The target is an acyl carrier protein from the PVC group of bacteria.

Target sequence: MNEEAFFALAAQVFDVPRETLTRETAYASIPQWDSVNHLRLVMEAEAAFGVHYPLARIPRLKTLADFLNP

Starting antibody Fv (chains H: and L:, each numbered sequentially; target residues take no prefix): VH: EVQLVQSGAEVKKPGESLKISCRGSGYSSIKEMIGWVRQMPGKGLEWMGIIVLYDGNARYSPSFQGQVTISADKSINTAYLQWSSLKASDTAMYYCARRVFRRGGGRGSVFYWGQGTLVTVSS VL: DIQMTQSPSSLSASVGDRVTITCRASQSIRNYLNWYQQKPGKTPKLLIYAASNLESGVPSRFSGSGSGTDFTLTISSLQPEDFATYYCQQIRRGFRISFGQGTKVEIK

Computed backbone of the complex, before any changes:
């Protein structure tokens, strides 16, 4: 998965500037990253990059870096 | 395909409590998000809020915050809309709607609707 | 919060007319806008998603355009079954969804 393309998608989903996001940005560390947008990011990343996140994995995706290794 | 089936029409008096349901048929999914929409007689569609079935996290439109409770039972793939004390002004059609993300990323989502539950509150 | 304003609130038209309905957002929603059709006593039906994409099974006389704050639904040649109320819906924010107030299309 292309890392910069993923961060562009995350910035779009969270509606924040791309430069505010890092690999270490964590679930709920910004108000825009709640469970609704968490699931939105999962499903849009699966669609955009052809990846699959197993259902058990989804609650354990804690940082943006975690998404890069499905 | 998951279909949404809502509970039947209700006739209630002011001050009574009510809990209406929206069940998805088939297997439960931790990705499910269910919204609720009110339509008062002769009026437009009003977004009430949305819930993530997996964790029960509900978010409300400002107009409905504190006015209703949205909840879920993920074990039976069911969302609920609840009033502790109904008012005559709560008379409306209530729709639940399943959020579906469109293929292709960045295309957002759409909603597919249940059949509606008519709630009538009168003396 | 993003407010959606539809224009007009109602209109009268004849079969065969071109109908244009507009929807304006109080702030940019990019292309995160859907259009729904609702006939009396019926569940709303999706017509257009992401501002301009036609839903499967929807007749090609329906089209959507716009981005940012200004959006248009067009019916190129109104048919008898198109007399209904039309709603825009913004979905830019994950949980802050809103509808326009609706546009009722009536027989002239």
């Amino acid at each position: 998965m292309n890392e910069e393309a993923f961060f562009a998608l995350a910035a779009q989903v969270f509606d924040v500037p791309r430069e505010t996001l890092t690999r270490e940005t964590a679930y709920a560390s910004i108000p825009q990253w709640d469970s609704v947008n968490h699931l939105r990011l999962v499903m849009e990343a699966e669609a955009a990059f052809g990846v699959h996140y197993p259902l058990a994995r989804i609650p354990r995706l804690k940082t943006l870096a975690d998404f890069l290794n499905p | 395909e998951v279909q949404l089936v809502q509970s039947g029409a209700e006739v209630k008096k002011p001050g009574e409590s009510l809990k209406i349901s929206c069940r998805g048929s088939g297997y439960s999914s931790i990705k499910e998000m269910i919204g609720w929409v009110r339509q008062m007689p002769g009026k437009g569609l009003e977004w009430m809020g949305i819930i993530v079935l997996y964790d029960g996290n509900a978010r409300y439109s400002p107009s409905f915050q504190g006015q209703v409770t949205i909840s879920a039972d993920k074990s039976i793939n069911t969302a609920y809309l609840q009033w502790s004390s109904l008012k005559a002004s709560d008379t409306a059609m209530y729709y639940c709607a399943r959020r579906v993300f469109r293929r292709g990323g960045g295309r957002g989502s759409v909603f597919y609707w249940g059949q509606g539950t008519l709630v009538t509150v009168s003396s | 919060d993003i407010q959606m304003t539809q224009s007009p609130s109602s209109l009268s038209a004849s079969v065969g007319d071109r109908v244009t309905i507009t929807c304006r957002a109080s702030q940019s929603i990019r292309n995160y806008l859907n259009w729904y059709q609702q006939k009396p006593g019926k569940t709303p039906k999706l017509l257009i998603y992401a501002a301009s994409n036609l839903e499967s099974g929807v007749p090609s006389r329906f089209s959507g355009s716009g981005s940012g704050t200004d959006f248009t639904l067009t019916i190129s040649s109104l048919q008898p079954e198109d007399f209904a109320t039309y709603y825009c819906q913004q979905i830019r924010r994950g949980f802050r969804i809103s509808f326009g107030q609706g546009t009722k299309v009536e027989i002239k």

Every structure and binding outcome here is a computed prediction, and none has been measured.

Is H:D55->K + H:G106->D bad news for binding? Yes, predicted binding suffers relative to the starting design. H:D55 in CDR-H2 hydrogen-bonds to S35, and the H:G106 backbone in CDR-H3 hydrogen-bonds to E44. The variant cannot be placed reliably. An aspartate near E44 may be repelled, but either substitution could be responsible.

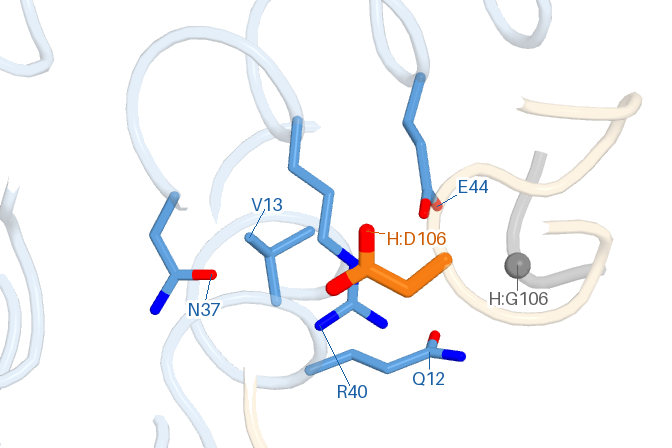
H:G106->D is overlaid on the earlier pose near R40 and E44, with the old side chain gray, the new one orange and target residues blue. The close-ups each come from a single predicted structure, whose polar contacts are dashed; the description keeps to bonds found in a majority of the models.

Does the H:Y54->L variant bind more tightly than the working design, still the starting Fv? No, predicted binding is essentially unchanged. The CDR-H2 tyrosine only grazes P59, so its ring may contribute little, though the variant's pose is uncertain.

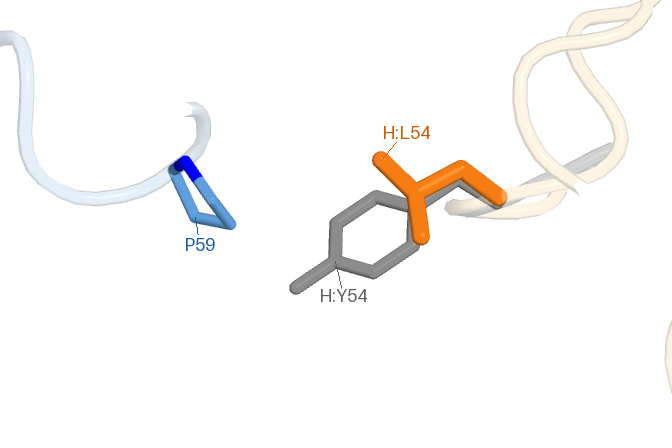
H:Y54->L is overlaid on the earlier pose beside P59.

Which way does L:Y32->H shift affinity? Neither way; predicted affinity holds about level. The CDR-L1 tyrosine lies against Q12 and hydrogen-bonds to it, while the shorter histidine makes no lasting contact. That interaction therefore seems dispensable.

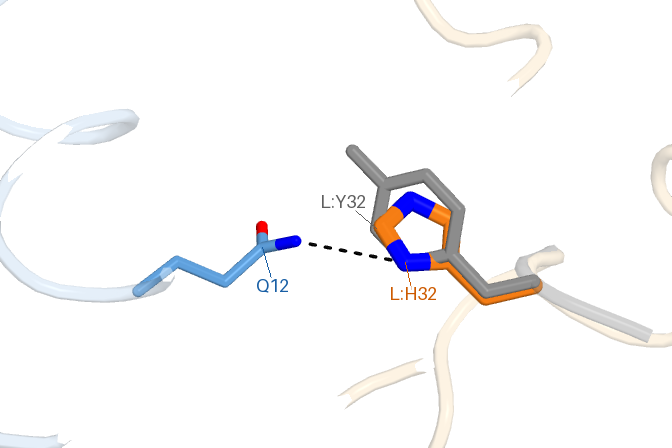
L:Y32->H is shown beside Q12.

Is H:D55->R worth pursuing? No, it is predicted to bind worse. A short hydrogen-bond acceptor for S35 gives way to a long, positive side chain, and no dependable pose emerges. Together with the lysine variant, this suggests that such residues fit poorly here.

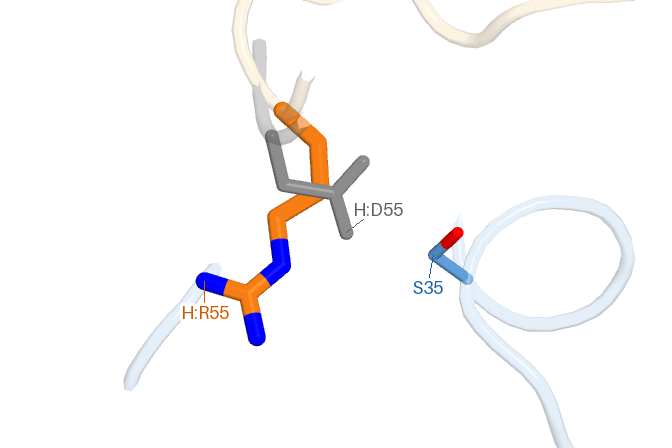
H:D55->R is overlaid on the earlier pose beside S35.

Does H:I30->D + H:D55->L spell trouble? No, the prediction is neutral. In CDR-H1, H:I30 rests against the target's L55 and I58, whereas aspartate keeps only L55. The new H:L55 gives up the S35 hydrogen bond and also meets the target's L55. The pose shifts: H:K31 gains V42 and a hydrogen bond to the Y53 backbone, while H:M33 leaves V36 and H:V52 leaves S35 and V36. Gains and losses may cancel, and the working design stays.

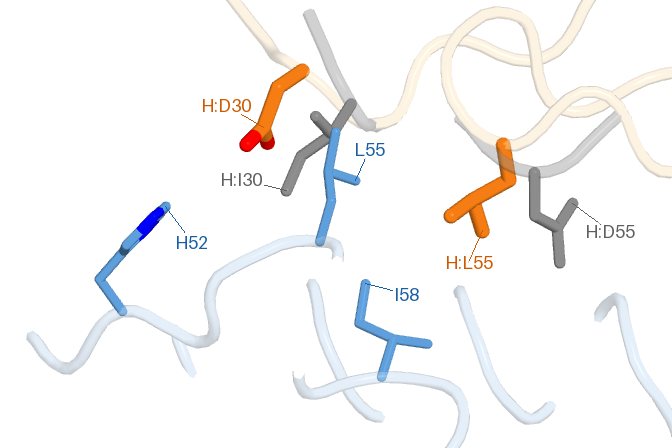
H:I30->D + H:D55->L is shown with the target's H52, L55 and I58.

Does H:Y54->Q + H:G108->A tighten the hold on the target? No, predicted binding is weaker. The original residues only brush P59 and E44, respectively, and the variant has no trustworthy pose. Such faint contacts do not explain the drop.

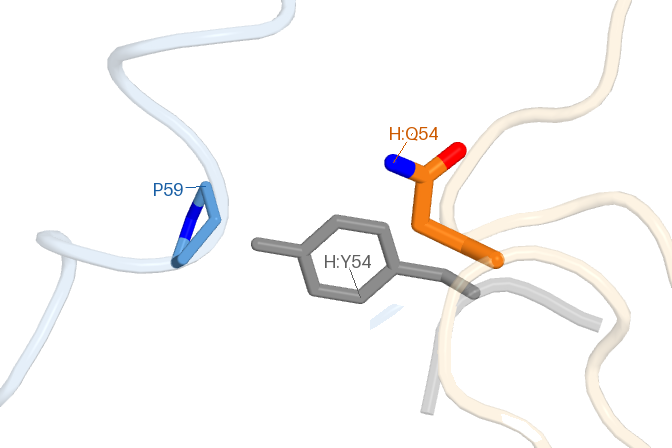
H:Y54->Q is overlaid on the earlier pose near P59.

In which direction does L:G94->V move affinity? Downward, by the prediction. This CDR-L3 glycine sits at the edge of contact with V36, N37 and R40. A branched valine may crowd them or strain the loop, although its pose is too uncertain to tell.

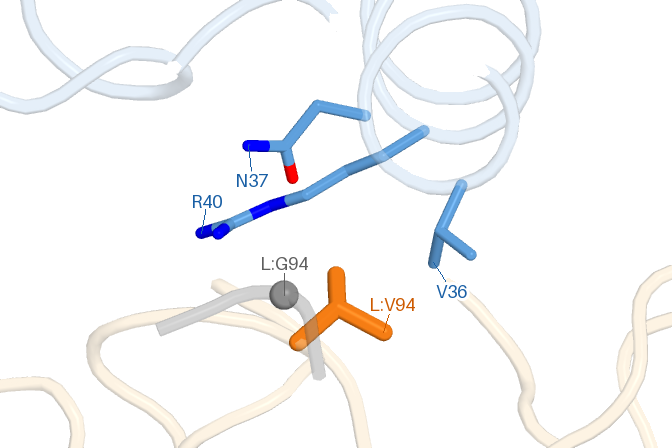
L:G94->V is shown with V36, N37 and R40.

Is L:R30->L + L:R92->P worth keeping? No, it is expected to bind worse. L:R30 in CDR-L1 leans on Q12, while L:R92 in CDR-L3 forms a salt bridge with D15 and a backbone hydrogen bond to R40. The variant finds no reliable pose. Proline could distort CDR-L3, but the two effects cannot be separated.

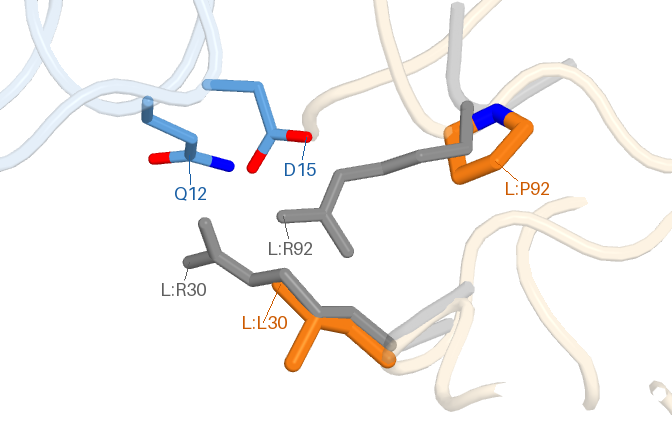
L:R30->L + L:R92->P is overlaid on the earlier pose near Q12 and D15.

Is L:R92->G + L:F95->S bad news? No, very good news: predicted binding rises sharply. Glycine surrenders the D15 salt bridge, but its backbone hydrogen-bonds to Q12 as well as R40. L:F95 skims D34 and V36, and the serine skims V13 and N37 instead.

Elsewhere, H:N57 gains a hydrogen bond to D34, H:R59 meets V36, and L:Y32 switches its hydrogen bond from Q12 to E44. H:M33 loses V36, and H:G106 loses E44. Shedding bulk may let CDR-L3 settle better, though neither substitution earns the credit alone. This becomes the working design.

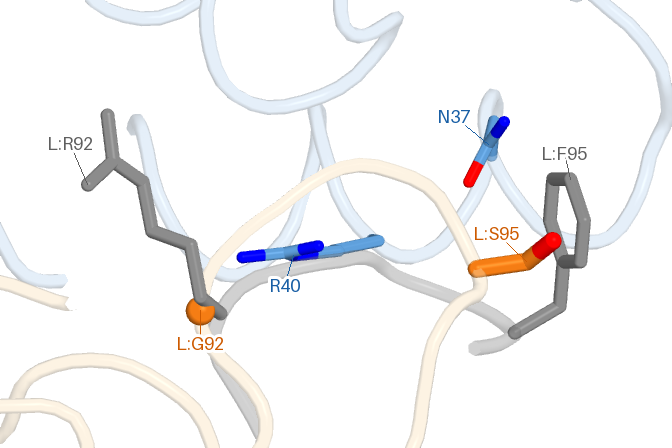
L:R92->G + L:F95->S is shown with N37 and R40.

Does H:D55->E bind more tightly than this working design? No, predicted binding is far weaker, and the pose is unreliable. Glutamate keeps the charge of the aspartate that hydrogen-bonds to S35 but is one carbon longer. Since lysine and arginine variants also lose ground, while leucine is tolerated in a shifted pose, long charged side chains of either sign seem unsuitable.

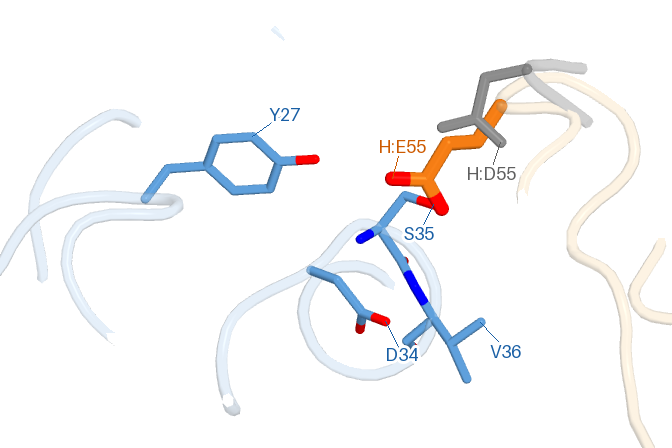
H:D55->E is overlaid on the earlier pose near D34, S35 and V36.

Where does H:N57->H + L:I29->V send affinity? Upward, according to the model. In CDR-H2, H:N57 hydrogen-bonds to D34 and S35. Histidine keeps only the D34 bond but also lays its ring against that residue, and H:M33 regains V36. Neither residue at L:29 in CDR-L1 steadily touches the target, so histidine is the likelier cause, though it is not tested alone. Both substitutions join the working design.

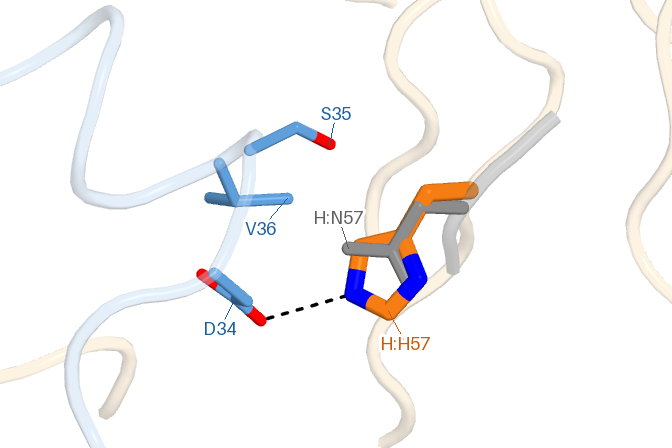
H:N57->H is shown with D34, S35 and V36.

Is H:F101->I + L:G92->W worth taking further? No, it is predicted to bind far worse. The CDR-H3 phenylalanine spans R40, M43 and E44 along a target helix, whereas isoleucine reaches only M43. Tryptophan touches Q12 but loses glycine's backbone hydrogen bond to R40. The backbone bonds from L:I91 to R40 and H:G104 to A47 also go, as does the contact of L:R30 with Q12. Lost ring coverage and a crowded CDR-L3 are both plausible causes.

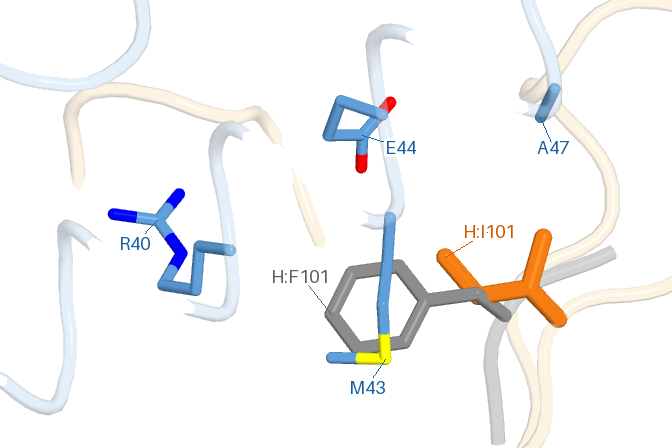
H:F101->I is shown with R40, M43, E44 and A47.

Does H:R59->L hurt binding? Yes, predicted binding suffers badly. This CDR-H2 arginine lies against D34, in a target loop, and forms a salt bridge with it. Leucine makes no stable contact. H:H57 loses its D34 hydrogen bond while gaining contact with S35, and H:G104 lets go of A47. The charge pair appears to anchor the interface.

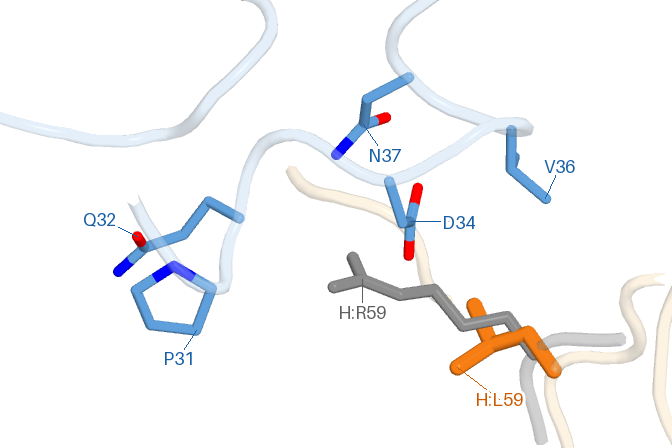
H:R59->L is shown with D34, V36 and N37.

Does H:R59->I + H:G108->A bind more tightly than the working design? No, modelled binding is far weaker. Isoleucine touches D34 and V36 but cannot form the salt bridge, and alanine loses glycine's faint contact with E44. H:H57 trades its D34 hydrogen bond for one to S35 and H:R107 reaches the target's L9, while H:I50 leaves V36 and H:F101 leaves E44. Given the leucine result, the missing charge is probably enough to explain the drop.

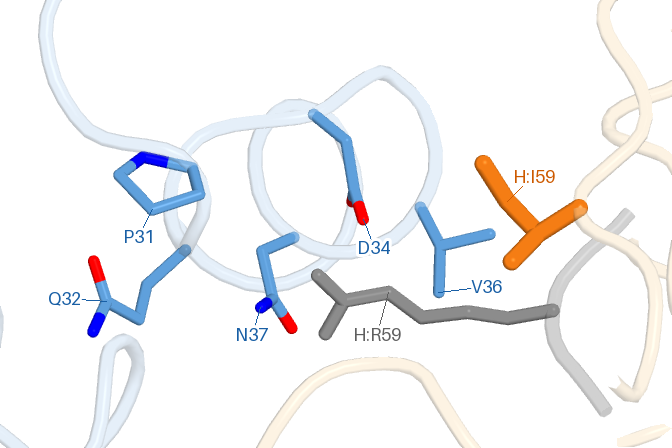
H:R59->I is shown with D34, V36 and N37.

Which way does H:G104->L + L:R96->Y push affinity? Neither way, as computed. The H:G104 backbone in CDR-H3 hydrogen-bonds to the A47 backbone, and L:R96 in CDR-L3 forms a salt bridge with D15. Neither replacement keeps a steady contact, so these interactions seem less important than the pairing with D34. The working design is unchanged.

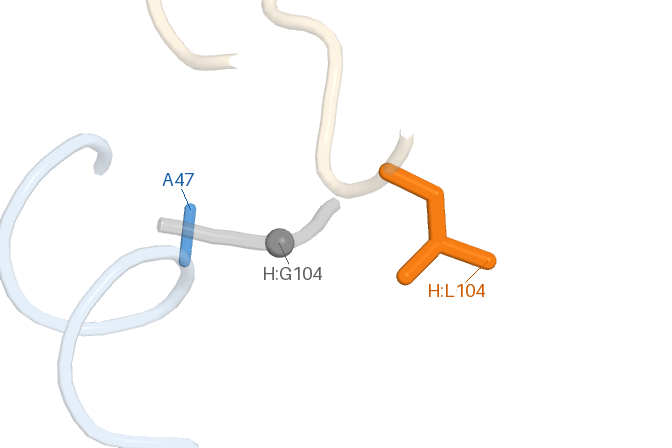
H:G104->L is shown beside A47.

Is L:I91->D worth pursuing? Yes, it is predicted to bind better. The CDR-L3 isoleucine holds R40 only through a backbone hydrogen bond. Aspartate keeps that bond and adds a salt bridge, which probably outweighs the loss of the L:G92 bond to R40. H:H57 also gains contact with S35. The substitution is carried forward.

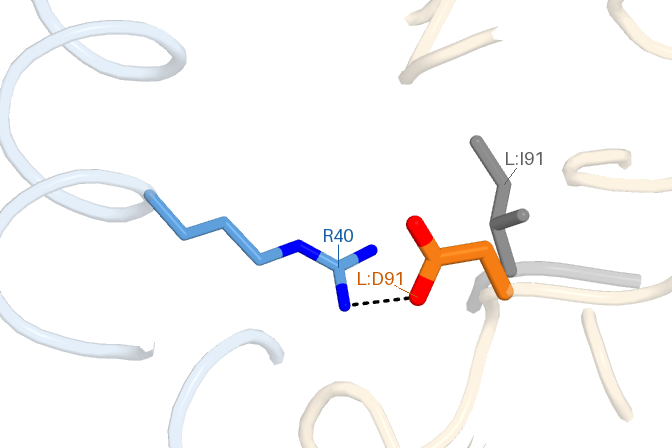
L:I91->D is shown beside R40.

The best design overall carries H:N57->H + L:I29->V + L:I91->D + L:R92->G + L:F95->S. It has a confidently modelled interface and is predicted to bind far better than the start.

Final sequence: VH: EVQLVQSGAEVKKPGESLKISCRGSGYSSIKEMIGWVRQMPGKGLEWMGIIVLYDGHARYSPSFQGQVTISADKSINTAYLQWSSLKASDTAMYYCARRVFRRGGGRGSVFYWGQGTLVTVSS VL: DIQMTQSPSSLSASVGDRVTITCRASQSVRNYLNWYQQKPGKTPKLLIYAASNLESGVPSRFSGSGSGTDFTLTISSLQPEDFATYYCQQDGRGSRISFGQGTKVEIK

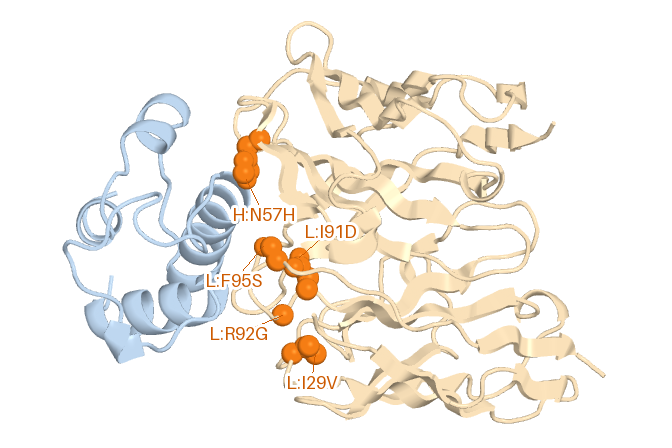
The final complex shows the target in pale blue, the binder in pale orange and the changed side chains as orange spheres.

The predictions favor complementary charges at two sites: arginine at H:59 for D34, and aspartate at L:91 for R40. Around D34 and S35, they favor short aspartate at H:55 and probably histidine at H:57. Small residues appear to suit L:92, L:94 and L:95, with the L:G94 backbone hydrogen-bonding to N37 and L:S95 to N37 and R40 in the final model.

That model also keeps the ring of H:F101 across R40, M43 and E44, and nonpolar H:M33, H:I50 and H:V52 over the V36 and L39 patch. H:I30 and H:K31 cover the target's L55 and I58, with H:K31 also pairing with E46, while L:R93 pairs with D15. The contacts of L:Y32, L:R96 and H:G104 look more expendable.

The predictions argue against long charged residues at H:55, aliphatic replacements at H:59 and valine at L:94. Less certainly, because these come in pairs, they disfavor proline or tryptophan at L:92 and loss of the ring at H:101.